Interviewer: What is the target?

Designer: It is urease subunit gamma from Prochlorococcus marinus. An antibody Fv is modelled against a site spanning helices, loops and a strand, where nonpolar and acidic side chains lie together.

Interviewer: Here is the target sequence: MHLSPQEKDKLLIFSAALLAERRLSRGLKLNYPETIAFLSFQVLEGARDGKSVSQLMSEGTTWLSKSQVMEGIPEMVDEVQIEAVFPDGTKLVTIHNPIN

And the starting Fv: VH: QVQLVQSGAEVKKPGASVKVSCKASGYTFTKAFIHWVRQAPGQGLEWVGWINPKRGRAFYAQKFRGRVTMTRDTSISTAYMELSRLRSDDTAVYYCARLGKGSFLFRTGLDPWGRGTLVTVSS VL: QAVLTQPPSVSGAPGQRVTISCTGSSSNDDFTSYIHWYQQLPGTAPKLLIYEDDKRPSGVPDRFSGSKSGTSASLAITGLQAEDEADYYCQSMDNNKLSWVFGGGTQLTVL

Structure prediction before any mutation:
């Protein structure tokens, strides 16, 4: 299978997000790449589900709590940006202060 | 061009404090973390901590918690590191460095670095 | 805190190839951990040489290359030149503790 750099990045997001979901279900706290991947994946899935950019930006602040991530993660992850495909084109989604 | 300009060398006695400055230029100061790394004479690099200049929040290596404070002044694009209760083994060159933009899942390396600030602690 | 182990010194003659190893502690939780490399010429600040295991910043010659396999990373320098005489540090981020960890450094001598 030949993958573009963008397709490889999306597979990395998906794989890391699956690991993050499994770790959350085990009661483990997410580390840095797991947190980024989990939040980014929720954006990508929300875009495919037909949610708007504004809807994802609002909802994205509710997907993880401080108790679900390791110490320092809320301070380090002060935003998450990901390009997602919407019916009217590719748009950048930015989740500000996603972990409260 | 991106530059980090650090304050000059300092000589301190044990028990004192030192505050080192790091002035950033050539990029939007609030969009990149500033790290502090020290190097004792003839020794390797040792990470001290980072500050997020956007919100002024910092995170310190466990060895330095309780003795180090990192702050910034966004109006002059300057980060600061203050180390208190100095000991002779705190003698080192203290570098500031900017966290580079990496791949989206990971933070990347430190680029650029300041020239360093020599802090000498002697009785 | 994780440990990155480097040989204290390596040497080579001009024109030769040298490698500098960086070995990390194995981690069950580390699904990815990038290694970065810094060059520190005598009396100067470190300079980013390789980032994200194998990428070169603009201005770094292609005779410098990085690789990683498992918990072991390597910096290779081909066509060794006298100006390459420096200290070299590997560095990683501990993704669980959000700490930056440096190797002990490797002194390269060009004979």
């Amino acid at each position: 299978m030949h993958l573009s750099p963008q397709e490889k990045d999306k597979l990395l997001i998906f794989s890391a997000a699956l690991l993050a979901e499994r770790r959350l279900s085990r009661g483990l706290k997410l580390n840095y790449p797991e947190t980024i991947a989990f939040l980014s994946f929720q954006v990508l899935e929300g875009a495919r589900d037909g949610k708007s950019v504004s809807q994802l930006m609002s909802e994205g602040t509710t997907w993880l709590s401080k108790s679900q991530v390791m110490e320092g993660i809320p301070e380090m992850v002060d935003e998450v940006q990901i390009e997602a495909v919407f019916p009217d084109g590719t748009k950048l989604v930015t989740i500000h202060n996603p972990i409260n | 061009q991106v530059q980090l300009v650090q304050s000059g060398a300092e000589v301190k006695k044990p028990g004192a404090s030192v505050k080192v400055s790091c002035k950033a230029s050539g990029y939007t100061f609030t969009k990149a973390f500033i790290h502090w790394v020290r190097q004792a004479p003839g020794q390797g690099l040792e990470w001290v901590g980072w500050i997020n200049p956007k919100r002024g929040r910092a995170f310190y290596a466990q060895k330095f918690r309780g003795r180090v404070t990192m702050t910034r002044d966004t109006s002059i694009s300057t980060a600061y590191m203050e180390l208190s209760r100095l000991r002779s083994d705190d003698t080192a060159v203290y570098y500031c460095a900017r966290l580079g933009k990496g791949s989206f899942l990971f933070r990347t390396g430190l680029d650029p670095w300041g020239r360093g600030t020599l802090v000498t602690v002697s009785s | 805190q994780a440990v990155l182990t480097q040989p204290p010194s390596v040497s080579g003659a001009p024109g030769q190839r040298v490698t500098i190893s960086c070995t990390g502690s194995s981690s069950n939780d580390d699904f990815t951990s990038y290694i970065h490399w810094y060059q520190q010429l005598p009396g100067t600040a470190p300079k980013l040489l390789i980032y994200e295991d194998d990428k070169r910043p603009s201005g770094v010659p292609d005779r410098f290359s990085g690789s990683k396999s498992g918990t072991s990373a390597s910096l290779a320098i081909t066509g060794l030149q006298a100006e390459d005489e420096a200290d070299y540090y590997c560095q990683s981020m501990d993704n669980n503790k959000l700490s930056w960890v440096f190797g002990g450094g490797t002194q390269l001598t060009v004979l």

Designer: All structures and effects here come from computation, with no experimental measurement. Numbering is sequential along each chain. Binder residues are marked VH or VL, and unmarked residues are the target's.

Interviewer: What does asparagine in place of VL Leu98 do?

Designer: This CDR-L3 leucine rests against Tyr32, Gly72, Ile73 and Met76. Predicted binding is stronger, so the variant becomes the reference, the best design so far, on which trials build. Asparagine keeps the Met76 contact and hydrogen-bonds to the Glu71 backbone, which probably offers a good partner for its amide.

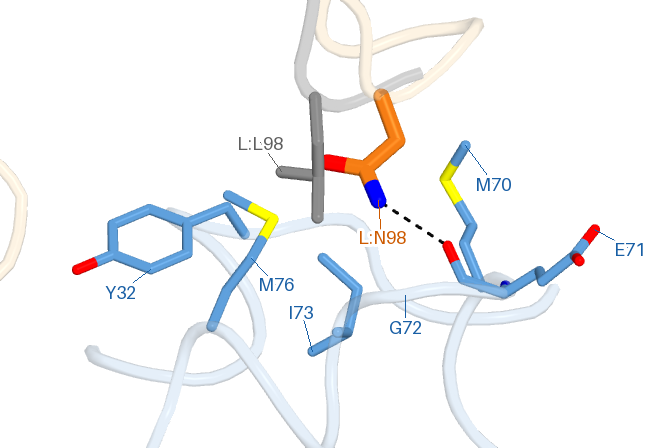
Asparagine in place of VL Leu98 near Glu71 and Met76, with the old side chain gray, the new orange and target residues blue. The close-ups each come from a single predicted structure, whose polar contacts are dashed; the description keeps to bonds found in a majority of the models.

Interviewer: And isoleucine in place of VH Leu105?

Designer: The backbone of this CDR-H3 leucine hydrogen-bonds to Tyr32. Predicted binding is about the same, and the reference stays. Isoleucine makes no lasting contact, suggesting that bond matters little.

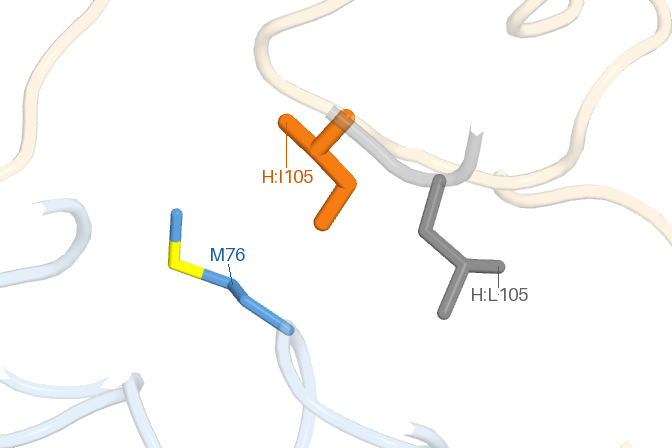
Isoleucine in place of VH Leu105 near Met76, with the old binder overlaid on the new pose.

Interviewer: What about tyrosine in place of both VH Leu105 and VL Asn95?

Designer: The leucine has that backbone bond, and the asparagine touches Asn31 and Pro33. Predicted affinity rises, and both mutations are kept. VL Tyr95 lies against the same pair, while VH Tyr105 only grazes Tyr32. Hydrogen bonds form from the VH Phe104 backbone to Tyr32 and from VL Asn96 to Asn31. Aromatic rings often pack well on proline, but neither mutation earns credit alone.

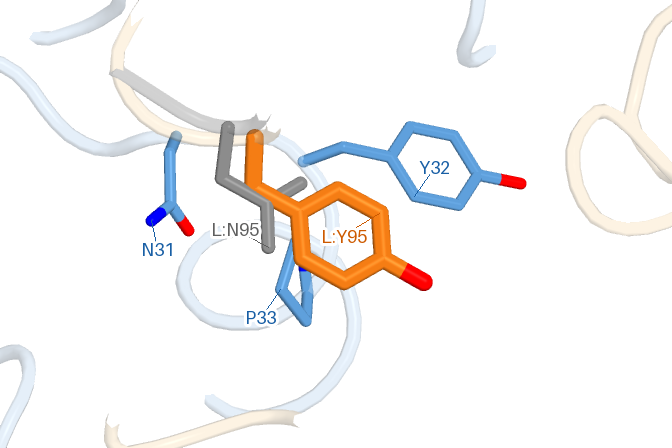
Tyrosine in place of VL Asn95 beside Asn31, Tyr32 and Pro33.

Interviewer: Arginine in place of VH Lys101?

Designer: The lysine has no stable target contact. Predicted binding is essentially unchanged, so it stays. Arginine finds no partner either.

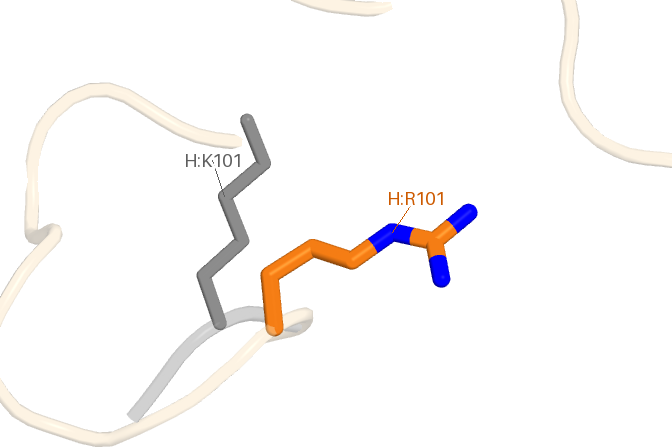
Arginine in place of VH Lys101.

Interviewer: Suppose VH takes lysine in place of Trp50, serine in place of Phe104, tyrosine in place of Phe106 and valine in place of Arg107?

Designer: VH Trp50 covers Gly72, Glu75 and Met76. Both phenylalanines contact Tyr32, the first also reaching Glu79 and the second Met76, while the arginine brushes Tyr32 and Pro33. Predicted binding is far weaker, and the set is dropped. No reliable pose emerges, so lost aromatic packing is only a plausible cause.

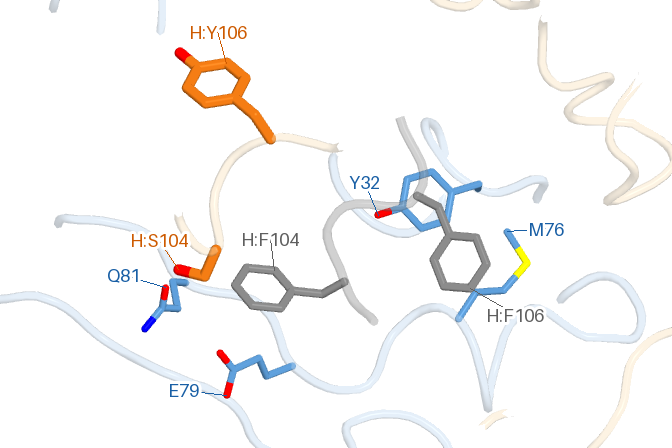
Serine in place of VH Phe104 and tyrosine in place of VH Phe106, overlaid on the earlier pose near Tyr32, Met76 and Glu79.

Interviewer: How about leucine in place of VH Phe59 and VL Tyr95, alanine in place of VL Asp30 and glycine in place of VL Met93?

Designer: The phenylalanine touches Glu71 and Gly72, the tyrosine Asn31 and Pro33, and the methionine Met76. The aspartate meets Leu19 and forms a salt bridge with Arg23. Predicted affinity holds level, and nothing is kept. Some packing disappears, but VL Asp29 takes over the salt bridge, perhaps compensating.

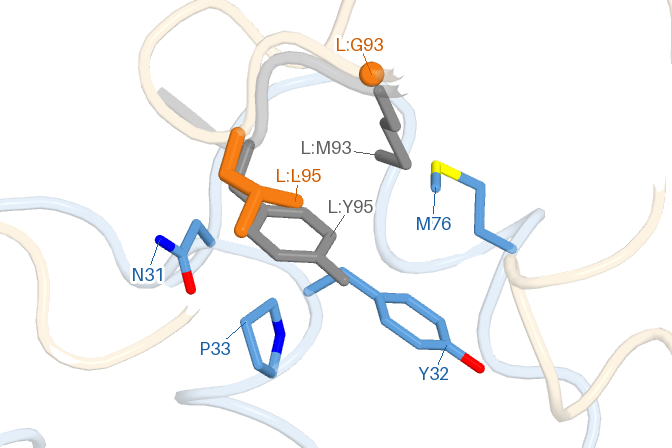
Leucine in place of VL Tyr95 and glycine in place of VL Met93, near Pro33 and Met76.

Interviewer: Arginine in place of VH Lys101, with leucine in place of VL Lys97?

Designer: Only the VL lysine reaches the target, skimming Met70. Predicted binding is much the same, and the reference stands. Leucine also just skims Met70 and arginine stays free, so both positions seem peripheral.

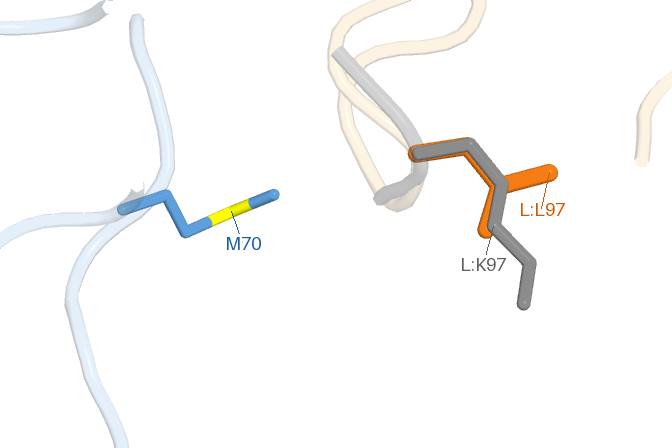
Leucine in place of VL Lys97 beside Met70.

Interviewer: What of tyrosine in place of VH Arg57, glutamine in place of VH Phe106, isoleucine in place of VL Tyr95 and glutamate in place of VL Trp100?

Designer: The arginine pairs with Glu75, VL Tyr95 covers Asn31 and Pro33, and the other two rings touch Met76. The set is expected to reduce affinity and is discarded. The new tyrosine and isoleucine still pack against the target, but glutamine and glutamate lose contact. Uncovering nonpolar Met76 may be the cost.

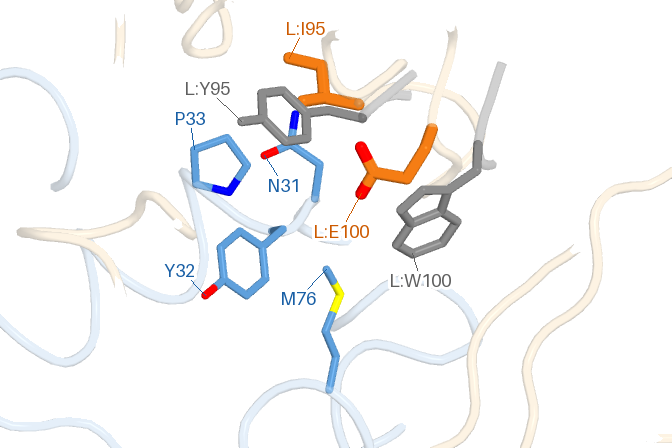
Isoleucine in place of VL Tyr95 and glutamate in place of VL Trp100, near Pro33 and Met76.

Interviewer: Isoleucine in place of VH Ser103?

Designer: The serine lightly contacts Met76 and Asp78. Predicted affinity falls, so serine stays. Isoleucine reaches Gln81, and although other contacts form, the hydrogen bonds from VH Phe104 and VL Asn96 vanish. Its branched bulk may disturb the fit.

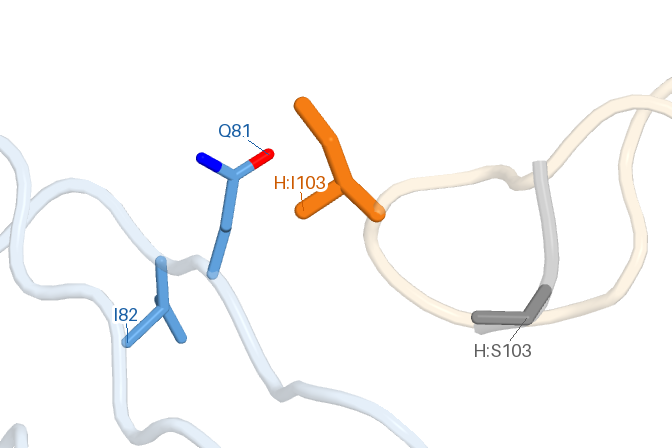
Isoleucine in place of VH Ser103 near Gln81 and Ile82, with the old binder overlaid on the new pose.

Interviewer: And lysine in place of VH Ser103 and VH Phe104, threonine in place of VL Asn96 and methionine in place of VL Asn98?

Designer: The serine's contacts are faint, while the others hydrogen-bond to Tyr32, Asn31 and Glu71, respectively. Predicted binding hardly moves, leaving the reference in place. Those bonds go, but methionine nestles among Asn31, Tyr32, Met70, Ile73 and Met76, possibly offsetting the loss.

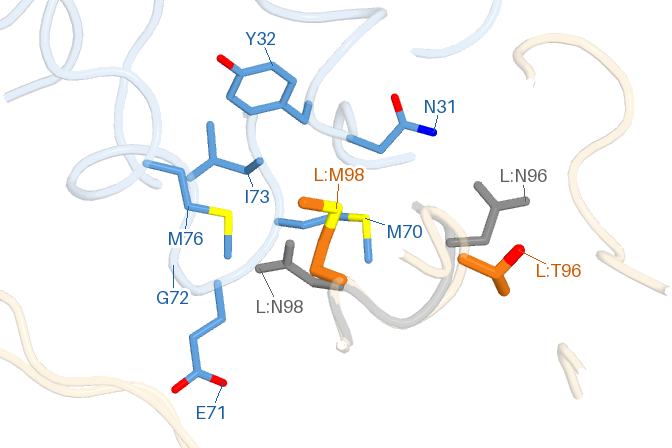
Methionine in place of VL Asn98 and threonine in place of VL Asn96, near Asn31, Met70 and Met76.

Interviewer: What does leucine in place of VL Tyr95 do alone?

Designer: The ring spans Asn31 and Pro33. Predicted binding is reduced, and tyrosine remains. Leucine touches only Pro33, suggesting broader coverage helps. Its companion mutations may have masked that loss earlier.

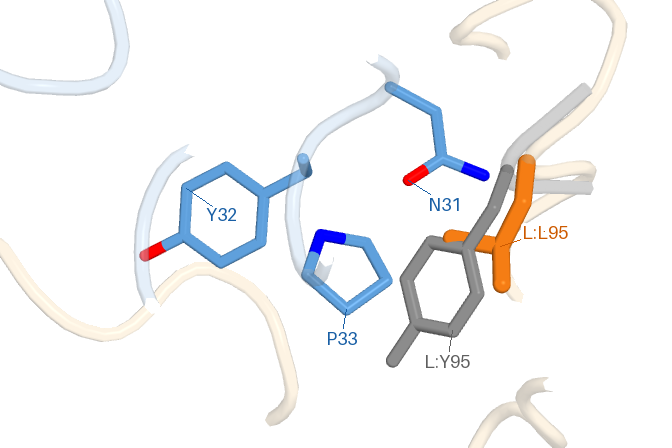
Leucine in place of VL Tyr95 beside Asn31, Tyr32 and Pro33.

Interviewer: In VH, what about phenylalanine in place of Asn52, lysine in place of Arg55 and Arg57, and arginine in place of Lys101?

Designer: The first three, in CDR-H2, all engage Glu75. VH Arg55 also bonds to Asn97, VH Arg57 sits near the like-charged Lys66, and VH Lys101 is free. Predicted binding is improved, and all four enter the reference. VH Phe52 lies against Glu75 and Asp78, and VH Lys55 keeps the Asn97 bond. VH Lys57 pairs with Glu71, and the existing VH Lys54 with Asp78. Added packing and better-spread charges may explain the gain, though these mutations are not separated. VH Arg101 still makes no contact.

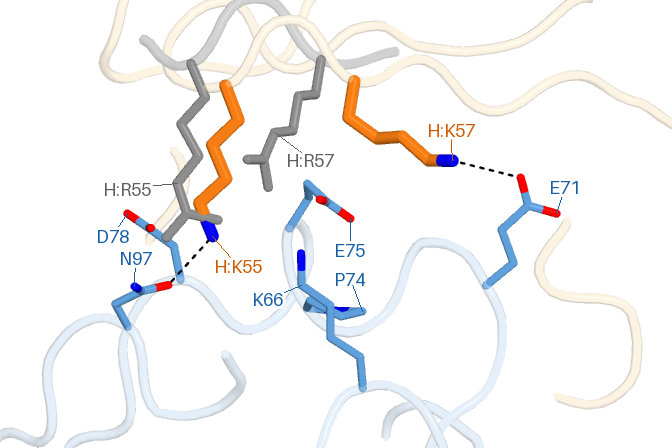
Lysine in place of VH Arg55 and VH Arg57, near Lys66, Glu71, Glu75 and Asn97.

Interviewer: Isoleucine in place of VH Phe52 and VH Phe106, histidine in place of VH Phe59 and glycine in place of VL Phe31?

Designer: The VH rings touch Glu75 and Asp78, Tyr32 and Met76, and Glu71, respectively. VL Phe31 covers Ala16, Leu19, Pro33 and Glu34. Predicted affinity falls sharply, so none is kept. The pose shifts, and histidine and glycine lose contact while the isoleucines retain some. Removing so much aromatic surface is the likely cause.

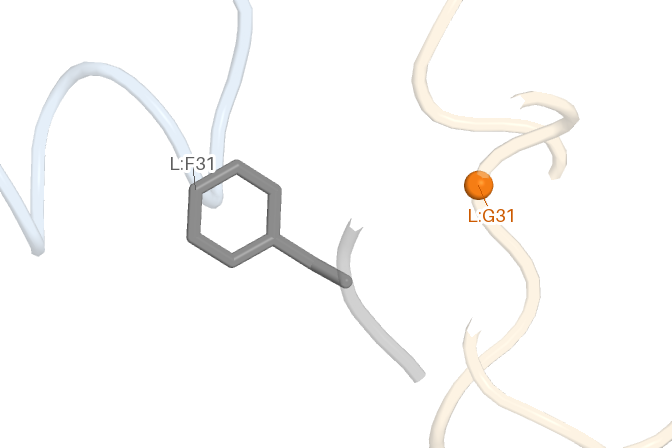
Glycine in place of VL Phe31, with the old binder overlaid on the new pose.

Interviewer: Proline in place of VH Tyr105?

Designer: That tyrosine now has no persistent contact. Predicted binding is about unchanged, and the reference holds. Proline grazes Met76, and CDR-H2 loses contacts with Asp78 and Asn97. The contacts don't explain why this costs so little.

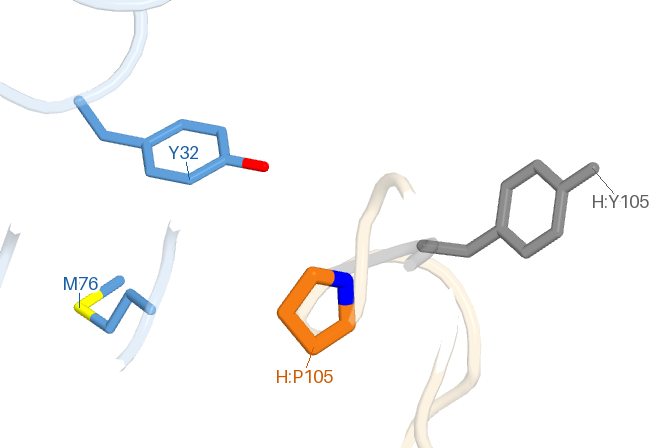
Proline in place of VH Tyr105 near Tyr32 and Met76.

Interviewer: How about tryptophan in place of VH Phe59, methionine in place of VH Ser103, phenylalanine in place of VL Tyr95 and glutamine in place of VL Asn98?

Designer: VH Phe59 and VL Asn98 contact Glu71, the serine now hydrogen-bonds to Asp78, and the tyrosine covers Asn31 through Pro33. Predicted binding is much weaker, and the set is rejected. Glutamine keeps the Glu71 backbone bond and methionine reaches Gln81, but the pose moves, and both the serine's bond and the salt bridge from VH Arg65 to Glu71 are lost. The larger side chains may crowd the interface.

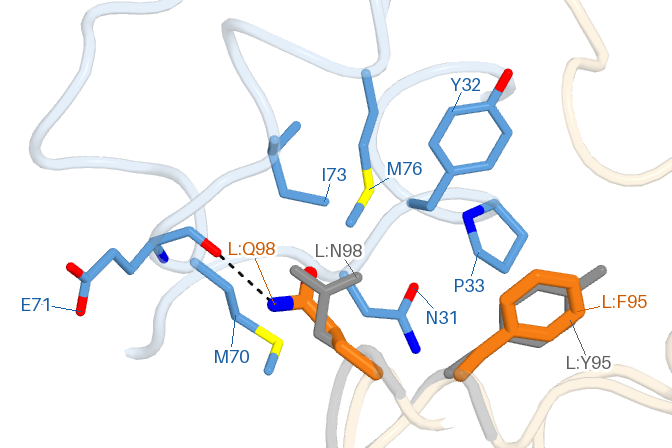
Glutamine in place of VL Asn98 and phenylalanine in place of VL Tyr95, near Tyr32, Pro33 and Glu71.

Interviewer: Alanine in place of VL Pro57?

Designer: This CDR-L2 proline does not engage the target. Predicted affinity is similar, so it stays. Alanine makes no contact either, which probably explains the indifference.

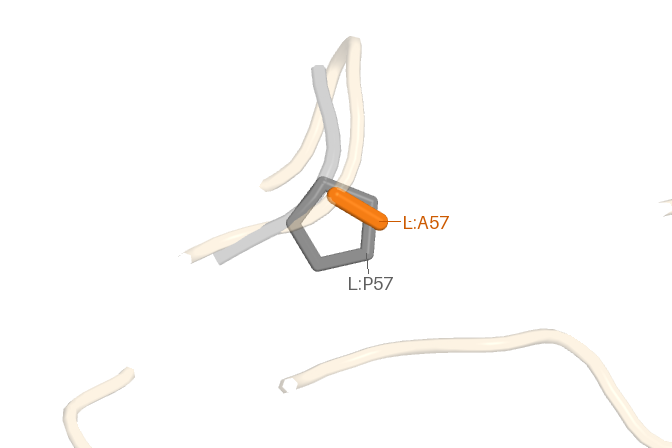
Alanine in place of VL Pro57.

Interviewer: Which design comes out best?

Designer: It carries VL Tyr95 and Asn98, with VH Phe52, Lys55, Lys57, Arg101 and Tyr105. Its predicted binding is far stronger than at the start, with moderate confidence in the modelled interface. Its sequence is: VH: QVQLVQSGAEVKKPGASVKVSCKASGYTFTKAFIHWVRQAPGQGLEWVGWIFPKKGKAFYAQKFRGRVTMTRDTSISTAYMELSRLRSDDTAVYYCARLGRGSFYFRTGLDPWGRGTLVTVSS VL: QAVLTQPPSVSGAPGQRVTISCTGSSSNDDFTSYIHWYQQLPGTAPKLLIYEDDKRPSGVPDRFSGSKSGTSASLAITGLQAEDEADYYCQSMDYNKNSWVFGGGTQLTVL

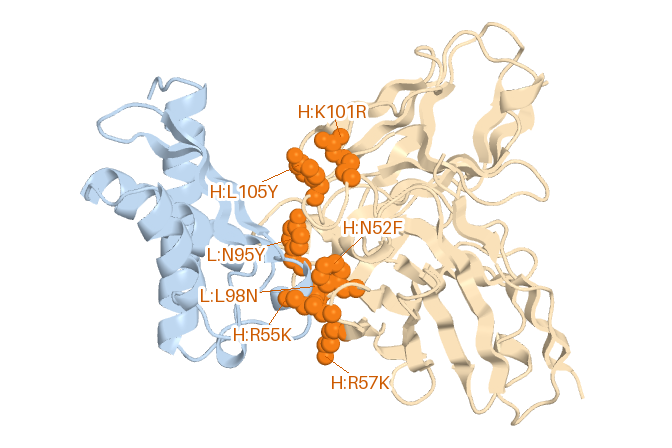
The final complex, with the target pale blue, the binder pale orange and side chains that differ from the start as orange spheres.

Interviewer: So what does this target want from a binder?

Designer: The predictions favor aromatic cover: VH Trp50 and VH Phe106 over Met76, and VL Phe31 and VL Tyr95 around Pro33. They favor a small amide at VL position 98 bonding to the Glu71 backbone, and VH Phe52 with positive charges nearby against Glu71, Glu75 and Asp78. Single mutations support VL Asn98, VL Tyr95 and VH Ser103, while the rest is inferred from contacts and combined changes. The predictions argue against stripping several rings, enlarging several contact residues together, or putting a bulky nonpolar side chain at VH position 103.